The binder covers a mostly helical surface of 50S ribosomal protein L29 from an unclassified Rickettsia, where aromatic and aliphatic side chains lie beside positively charged ones. It is a nanobody of 120 residues, with three variable loops (CDR1 to CDR3) on a supporting framework.

Target sequence: MTDLKSLKKEVVHKTIEELNKNLIFFKKELFNLRFQQTLGELKNTSRFSFVKKSIARINTELTKRSESEEY

Starting binder sequence: QVQLQESGGGLVQPGGSLRLSCAASGSIFSNNLMGWYRQTPGNQRELVATILSGGSAYYADSLKGRFTISRENAENTVYLQMNSLKPEDTAIYYCKYVDMDSIDDDADYWGQGTQVTVSS

Folding the sequences together gives this model.
Amino acid sequence: MTDLKSLKKEVVHKTIEELNKNLIFFKKELFNLRFQQTLGELKNTSRFSFVKKSIARINTELTKRSESEEY
Amino acid sequence: QVQLQESGGGLVQPGGSLRLSCAASGSIFSNNLMGWYRQTPGNQRELVATILSGGSAYYADSLKGRFTISRENAENTVYLQMNSLKPEDTAIYYCKYVDMDSIDDDADYWGQGTQVTVSS
């Protein structure tokens, strides 16, 4: 299990391509977990929280890099 | 912010039918789920049916065959057709709207509920 401290360190060292691939996988997992929640079948709430925070961290890093490429 | 406007509840005799409606307005999300839940006093809200913006519907096993969920995406409105109503269907029915892509804690939006009463 990857914790949030490890994720934070890993994100800054990944390429944009790697970040986008991770983002796609996390978004697919987010959908499945949220659908389980709507059915009352969600068991792994810590994983749900981790996936949401991982997406937020990756989006923040991608935004930071896009701003660094402007004048 | 999503606002939900529910309608169609009321008093009906056993064997009767009702059609609930719920219109969503405000900040509408393209990847969403709308659905109906119901609650009786002293119990948790239970799933009745959900429908994704793509049209895929899901029903609680005990209600399949009597209730039909549908949606009109142009109006951001979900419907619940309830047929062959029984006294045990008496409950407050709540509309729910979910932003399926949200990473925030507040992805769920609820209506205020509409009372359905089935009694002879």

Numbering runs sequentially along each chain and follows no antibody scheme. At the start, the binder's CDR1, CDR2 and framework meet target Phe31, Phe35, Thr38 and Leu39, while CDR3 lies around target Arg34 and reaches Lys52, Ile55 and Ala56. All structures and shifts in binding here come from computation, with nothing measured. Each round makes one or two swaps in the parent sequence, the best binder so far.

## Round 1: Y58F and K96P

How does the Y58F, K96P variant stack up against the parent sequence on predicted binding? Far behind it.

In the parent, CDR2's Tyr58 rests on target Phe35 and Leu39, and CDR3's Lys96 grazes target Thr38. The variant has no reliable bound structure. Phenylalanine removes only a hydroxyl, whereas proline may distort the base of CDR3, but the two effects cannot be separated.

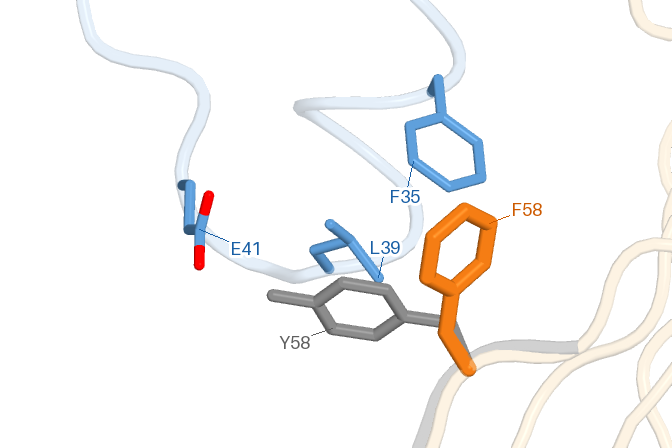
Y58F overlaid on the parent's pose, with the old side chain gray, the new one orange, and target Phe35, Leu39 and Glu41 blue. Throughout, dashed lines are the polar contacts of just the one model drawn; a bond that most other predictions lack is treated as absent in the text.

## Round 2: I103M

Is any binding penalty expected from I103M? Yes, a penalty.

Ile103 in CDR3 nestles against target Lys52, Ile55 and Ala56. Methionine keeps the first two but loses Ala56, and a new backbone hydrogen bond from binder Asp104 to target Arg34 does not compensate. Branched isoleucine probably fits this patch better than a flexible chain does.

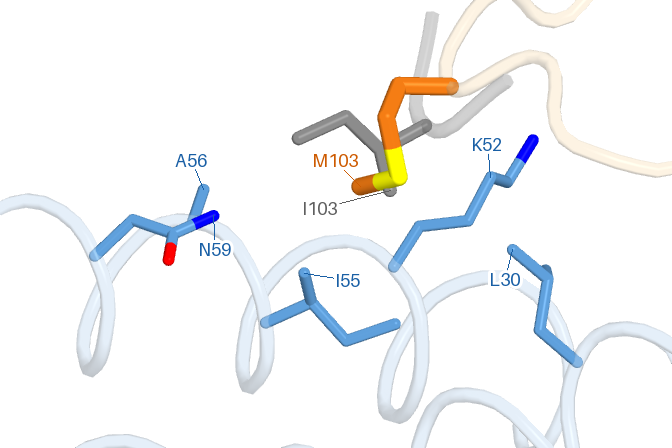
I103M beside target Lys52, Ile55 and Ala56.

## Round 3: V98A and I103V

If the V98A, I103V variant were built, would it outbind the parent sequence? Probably not; it is predicted to fall far short.

Both swaps shrink CDR3 side chains. Position 98 loses its hold on target Arg34, and position 103 keeps only target Ile55. Binder Asp104 again gains a backbone hydrogen bond to Arg34, but the lost packing plausibly outweighs it.

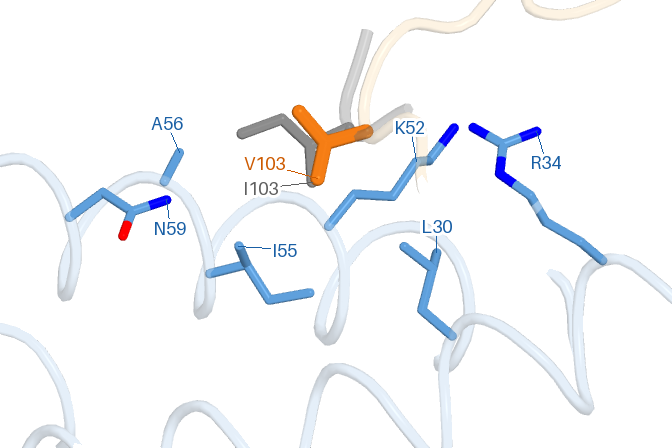
I103V near target Arg34, Lys52, Ile55 and Ala56.

## Round 4: L33I and D101E

Where do L33I and D101E leave modelled binding relative to the parent sequence? A long way behind.

Leu33 in CDR1 lies against target Phe35 and Thr38, while Asp101 in CDR3 only brushes target Leu30. Both swaps look conservative, one moving a branch and the other lengthening an acid, yet the variant cannot be placed with confidence. The old contacts do not reveal why.

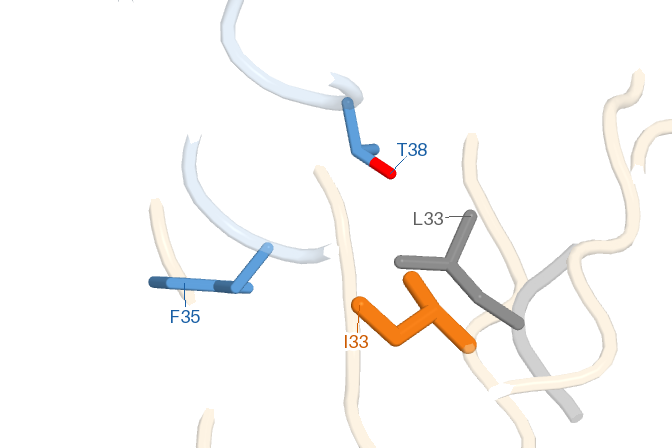
L33I beside target Phe35 and Thr38.

## Round 5: D101L and D104N

Do D101L and D104N carry a binding penalty? None; the prediction is a bonus.

Where Asp101 only skims target Leu30, leucine settles against target Lys27 and Phe31. Also in CDR3, Asp104 grazes target Arg34 and Lys52, and asparagine grazes just Arg34. Binder Met100 adds a backbone hydrogen bond to Arg34. Leucine suits an aromatic ring and lysine's hydrocarbon stem, making it a plausible contributor, though both swaps also remove a charge and neither is tested alone. Both enter the parent sequence.

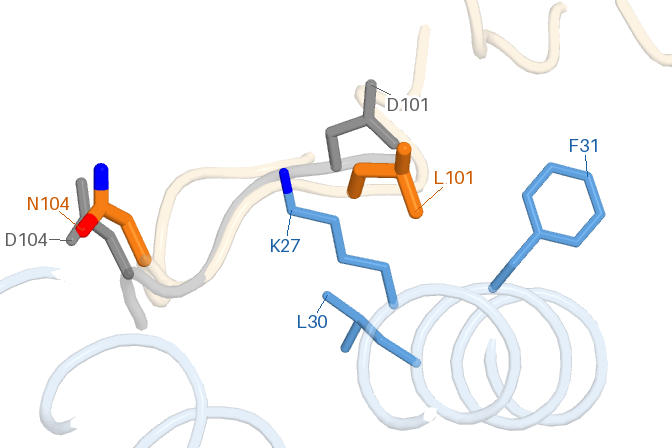
D101L and D104N with target Lys27, Leu30 and Phe31.

## Round 6: L33A

Would an L33A variant beat the new parent sequence at binding? Probably not; they are computed to be about even.

Alanine gives up the contacts that CDR1's leucine makes with target Phe35 and Thr38, and finds no steady replacement. Those contacts apparently contribute little, so touching the target need not make a residue essential. The parent keeps Leu33.

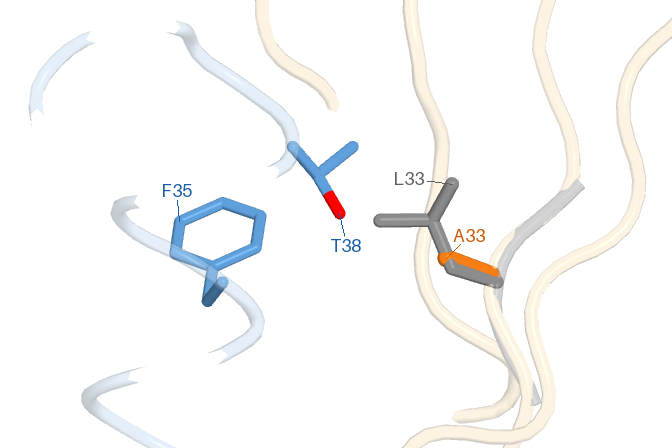
L33A beside target Phe35 and Thr38.

## Round 7: L52V and L101E

How does the L52V, L101E variant compare with the parent sequence? It trails in predicted binding.

Leu52 in CDR2 spans target Phe31 and Phe35, but the shorter valine reaches only Phe35. Glutamate at 101 trades target Lys27 and Phe31 for a faint touch on Leu30. Elsewhere, binder Asn31 meets target Phe31, and target Arg34 gains a backbone hydrogen bond from binder Asn104 while losing Met100's bond and Val98's packing. Poorer nonpolar cover of Phe31, from either swap, may explain the decline.

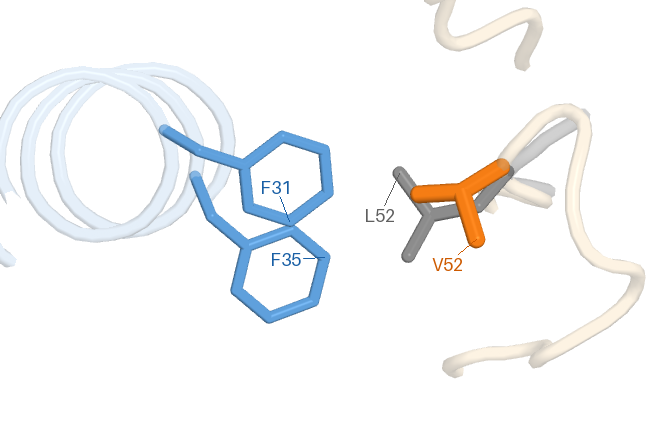
L52V beside target Phe31 and Phe35.

## Round 8: Y58P and D99Q

Is there a predicted cost to binding from Y58P and D99Q? Yes, a large one.

In this parent, CDR2's Tyr58 leans on target Leu39, and CDR3's Asp99 hardly reaches target Arg34. No dependable complex emerges for the variant. Proline removes the aromatic ring and a backbone hydrogen-bond donor, which could unsettle the strand, but glutamine's share is unknown.

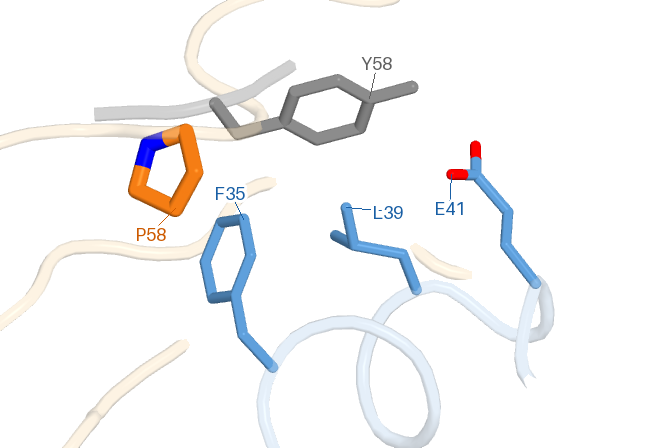
Y58P overlaid on the parent's pose, near target Phe35, Leu39 and Glu41.

## Round 9: V98A and L101D

Assuming the V98A, L101D variant were made, would it bind better than the parent sequence? Probably not; it is expected to be much weaker.

Alanine loses Val98's contacts with target Arg34 and Thr38. Aspartate, back at 101, leaves target Lys27 and Phe31 and merely skims Leu30. A backbone hydrogen bond to Arg34 shifts from binder Met100 to Asn104. Thinner packing at two CDR3 sites is the likely cause.

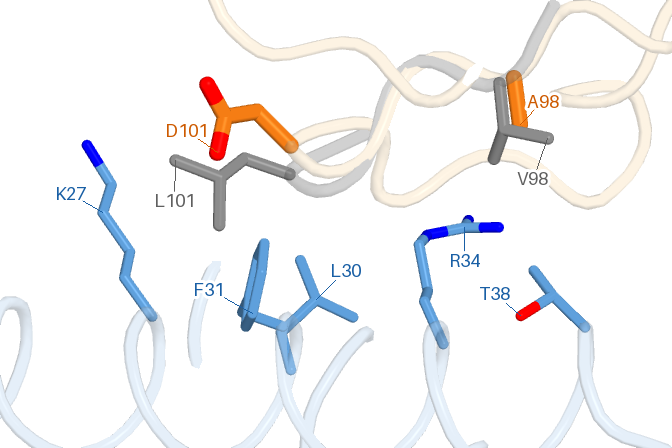
L101D and V98A with target Lys27, Phe31, Arg34 and Thr38.

## Round 10: M100F

How does M100F stack up against the parent sequence on computed binding? Far behind it.

Met100 in CDR3 fits among target Phe31, Arg34 and Phe35, and its backbone hydrogen-bonds to Arg34. With phenylalanine, no convincing bound arrangement is found. Another ring might seem suited to aromatic neighbours, but this space may need methionine's slim, flexible chain.

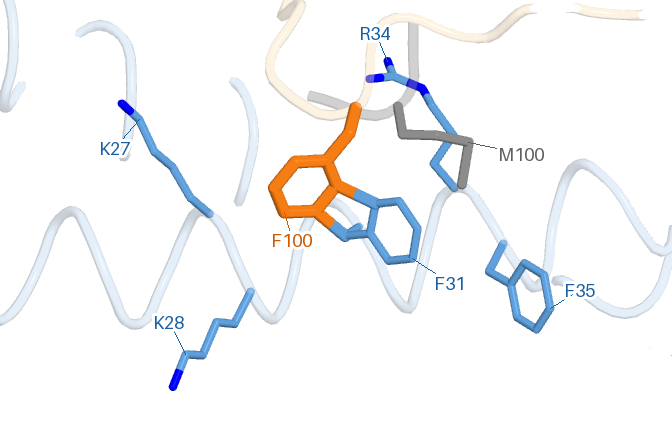
M100F among target Phe31, Arg34 and Phe35.

## Round 11: D99R

Any binding penalty from D99R? None; it is modelled as a gain.

Aspartate at this CDR3 position scarcely meets target Arg34, whereas arginine forms a backbone hydrogen bond to it. The gain comes even though binder Asp105 loses its salt bridge with target Lys52. Since the new bond uses the backbone, the swap may work by adjusting the loop's shape. Arg99 joins the parent sequence.

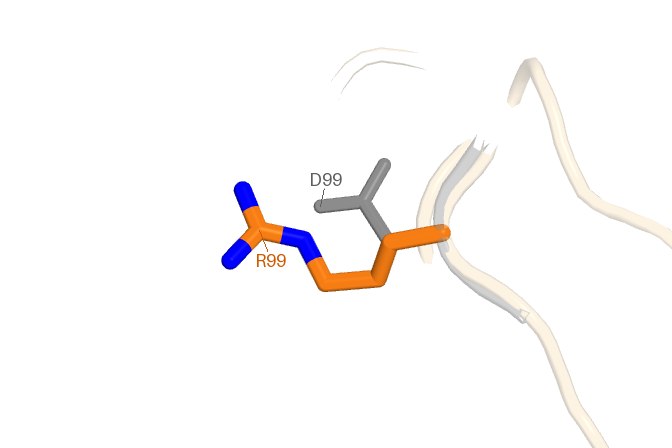
D99R, with no target residue near enough to be drawn.

## Round 12: L52R and S102D

Would a binder with L52R and S102D outdo the updated parent sequence? Probably not; its predicted binding falls far short.

The parent's Leu52 covers target Phe31 and Phe35, and Ser102 in CDR3 makes a backbone hydrogen bond to target Arg34. The variant's position on the target is uncertain. Either new charge could be costly to shield from water, and this pairing cannot show which matters.

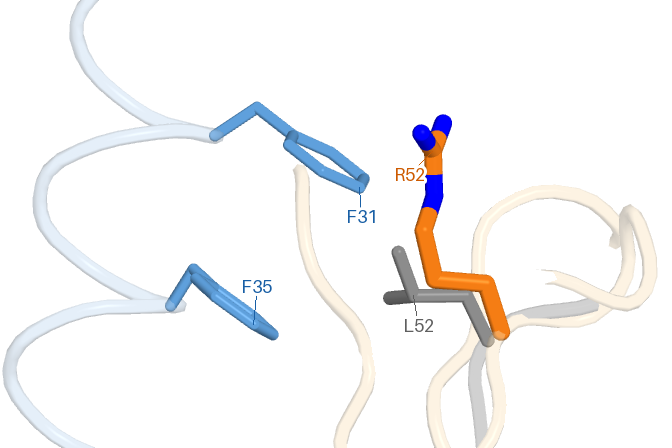
L52R beside target Phe31 and Phe35.

## Round 13: S102H

Where does S102H stand against the parent sequence on expected binding? Behind it.

Histidine keeps serine's backbone hydrogen bond to target Arg34, so the contacts do not explain the loss. This part of CDR3 may simply prefer a small, neutral side chain.

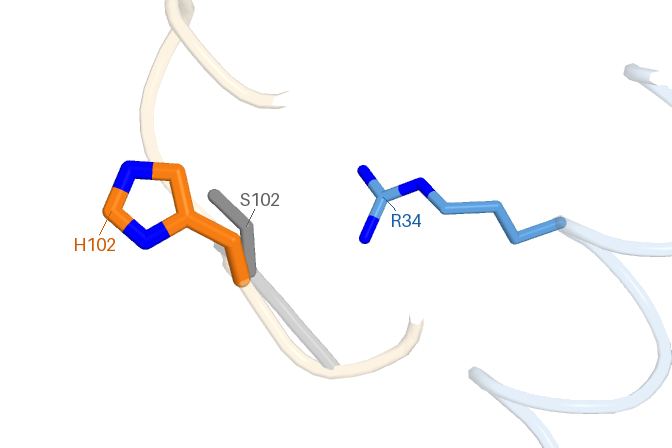
S102H beside target Arg34.

## Round 14: L33F and I103L

Does binding pay a price for L33F and I103L? Yes, a heavy one is predicted.

Phenylalanine in CDR1 still meets target Phe35 and Thr38, and leucine in CDR3 still meets target Lys52, Ile55 and Ala56. The unchanged partners leave the drop unexplained, though extra bulk or altered branching could spoil the fit.

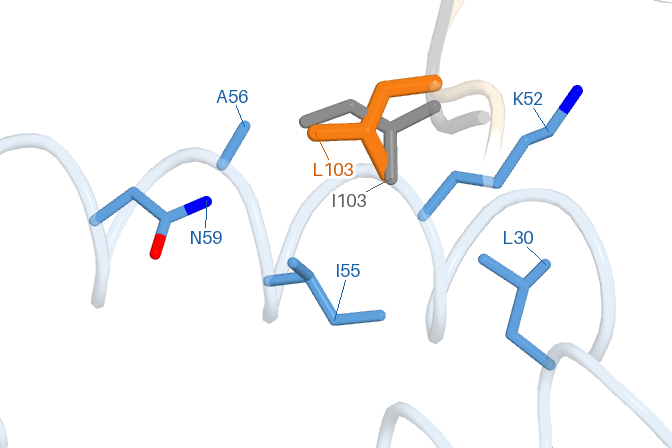
I103L beside target Lys52, Ile55 and Ala56.

## Round 15: R99I and I103L

If built, would the R99I, I103L variant beat the parent sequence? Probably not; its modelled binding is weaker.

Isoleucine at 99 retains the backbone hydrogen bond to target Arg34, and leucine at 103 retains all three partners. Elsewhere, binder Leu101 moves from target Lys27 to Leu30, framework Leu47 loses target Leu39, and binder Asp105 regains its salt bridge with target Lys52. This suggests a subtle repositioning, which neither swap can be blamed for alone.

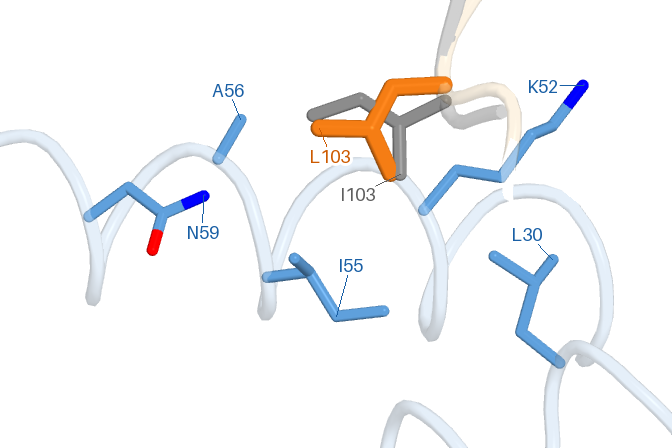
I103L with target Leu30, Lys52, Ile55, Ala56 and Asn59.

## Round 16: A107Q

How does A107Q fare against the parent sequence? It lags in computed binding.

Ala107 in CDR3 sits against target Arg34, as does glutamine, and binder Tyr58 gains contact with target Phe35. These contacts do not account for the decline. A longer polar chain may crowd the loop around Arg34.

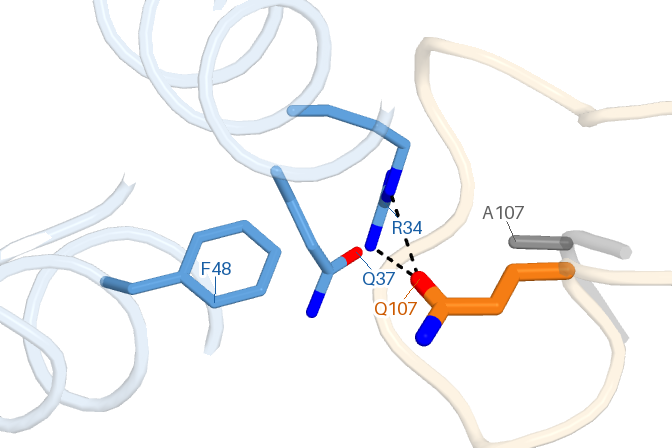
A107Q near target Arg34, Gln37 and Phe48.

## Round 17: L101R

Is a binding penalty predicted for L101R? Yes, a severe one.

Leu101 in CDR3 lies across target Lys27 and Phe31, and with arginine the binder has no trustworthy placement. A positive charge close to target Lys27 and Arg34 is plausibly repelled. This single swap shows that position 101 matters to the prediction in its own right.

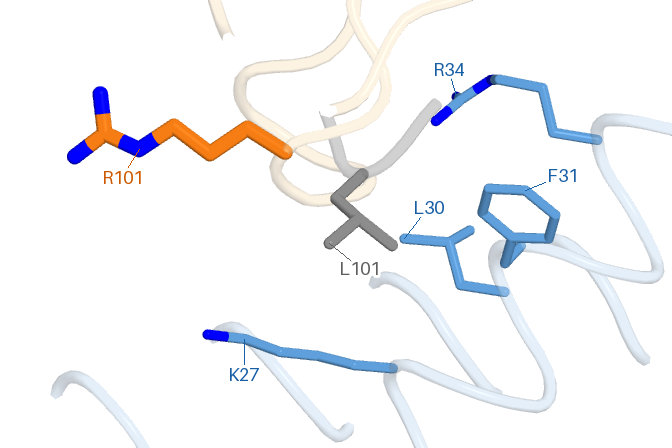
L101R overlaid on the parent's pose, near target Lys27, Leu30, Phe31 and Arg34.

## Round 18: Y58R and V98Y

Would Y58R and V98Y together yield a better binder than the parent sequence? Probably not; it is expected to be far weaker.

In the parent, Tyr58 contacts target Leu39 and Val98 tucks against target Arg34 and Thr38. The variant yields no credible complex. Arginine brings charge to a nonpolar contact and tyrosine may overfill valine's space, so either could be responsible.

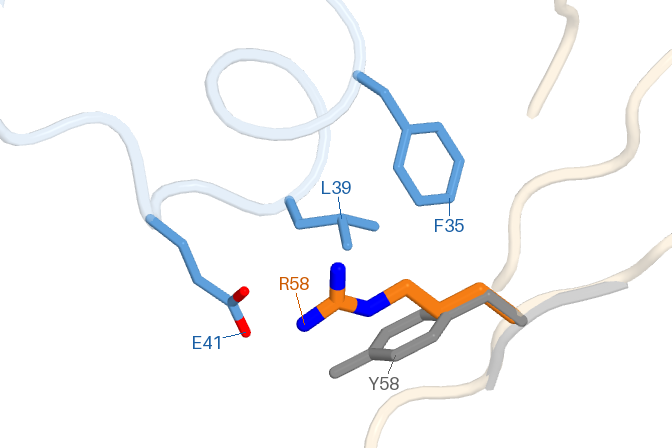
Y58R overlaid on the parent's pose, near target Phe35, Leu39 and Glu41.

## Round 19: L101V

How does L101V stack up against the parent sequence on predicted binding? Far behind it.

Valine is nonpolar like the leucine that covers target Lys27 and Phe31, yet the binder can no longer be positioned reliably. Hydrophobicity alone appears insufficient. Valine is shorter and branches next to the backbone, so it may miss the patch or strain CDR3.

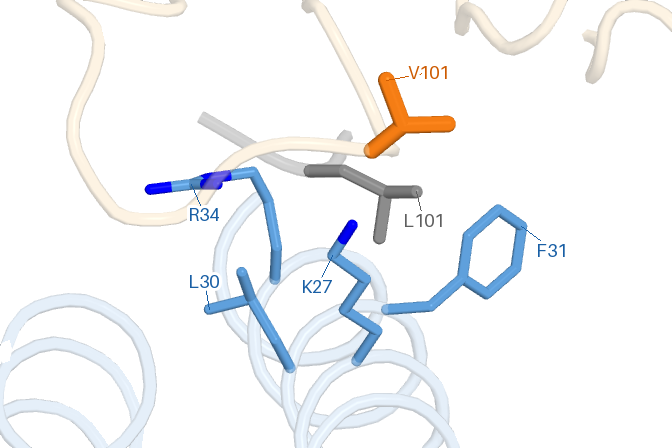
L101V overlaid on the parent's pose, near target Lys27, Leu30, Phe31 and Arg34.

## The resulting binder

The best design carries D101L and D104N from round 5 and D99R from round 11, and is predicted to bind far better than the starting nanobody.

Final sequence: QVQLQESGGGLVQPGGSLRLSCAASGSIFSNNLMGWYRQTPGNQRELVATILSGGSAYYADSLKGRFTISRENAENTVYLQMNSLKPEDTAIYYCKYVRMLSINDDADYWGQGTQVTVSS

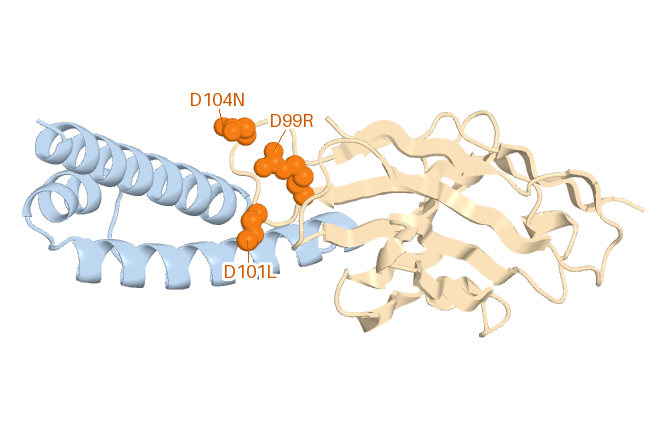
The whole final complex, with the target pale blue, the binder pale orange and the side chains that differ from the start as orange spheres.

The predictions favor a CDR3 that surrounds target Arg34, with backbone hydrogen bonds from binder positions 99, 100 and 102 and compact nonpolar side chains at 98 and 107. Of the residues tried, arginine does best at 99 and serine at 102.

They also favor closely fitted hydrophobic side chains: methionine at 100 against target Phe31 and Phe35, leucine at 101 against target Lys27 and Phe31, and isoleucine at 103 against target Lys52, Ile55 and Ala56. Outside CDR3, binder Leu52 covers the two target phenylalanines, Leu47 and Tyr58 meet target Leu39, and Tyr37 hydrogen-bonds to the backbone of target Thr38, although none of these four is tested alone. Binder position 33 tolerates alanine.

The single swaps that weaken predicted binding warn against phenylalanine at 100, arginine or valine at 101, methionine at 103, and added bulk at 102 or 107. Paired swaps argue less firmly against proline at 58 or 96, arginine at 52 or 58, resizing Val98, and acids at 101 or 102. Despite this surface's positive charge, the predictions favor nonpolar fit and backbone hydrogen bonds over added negative charge.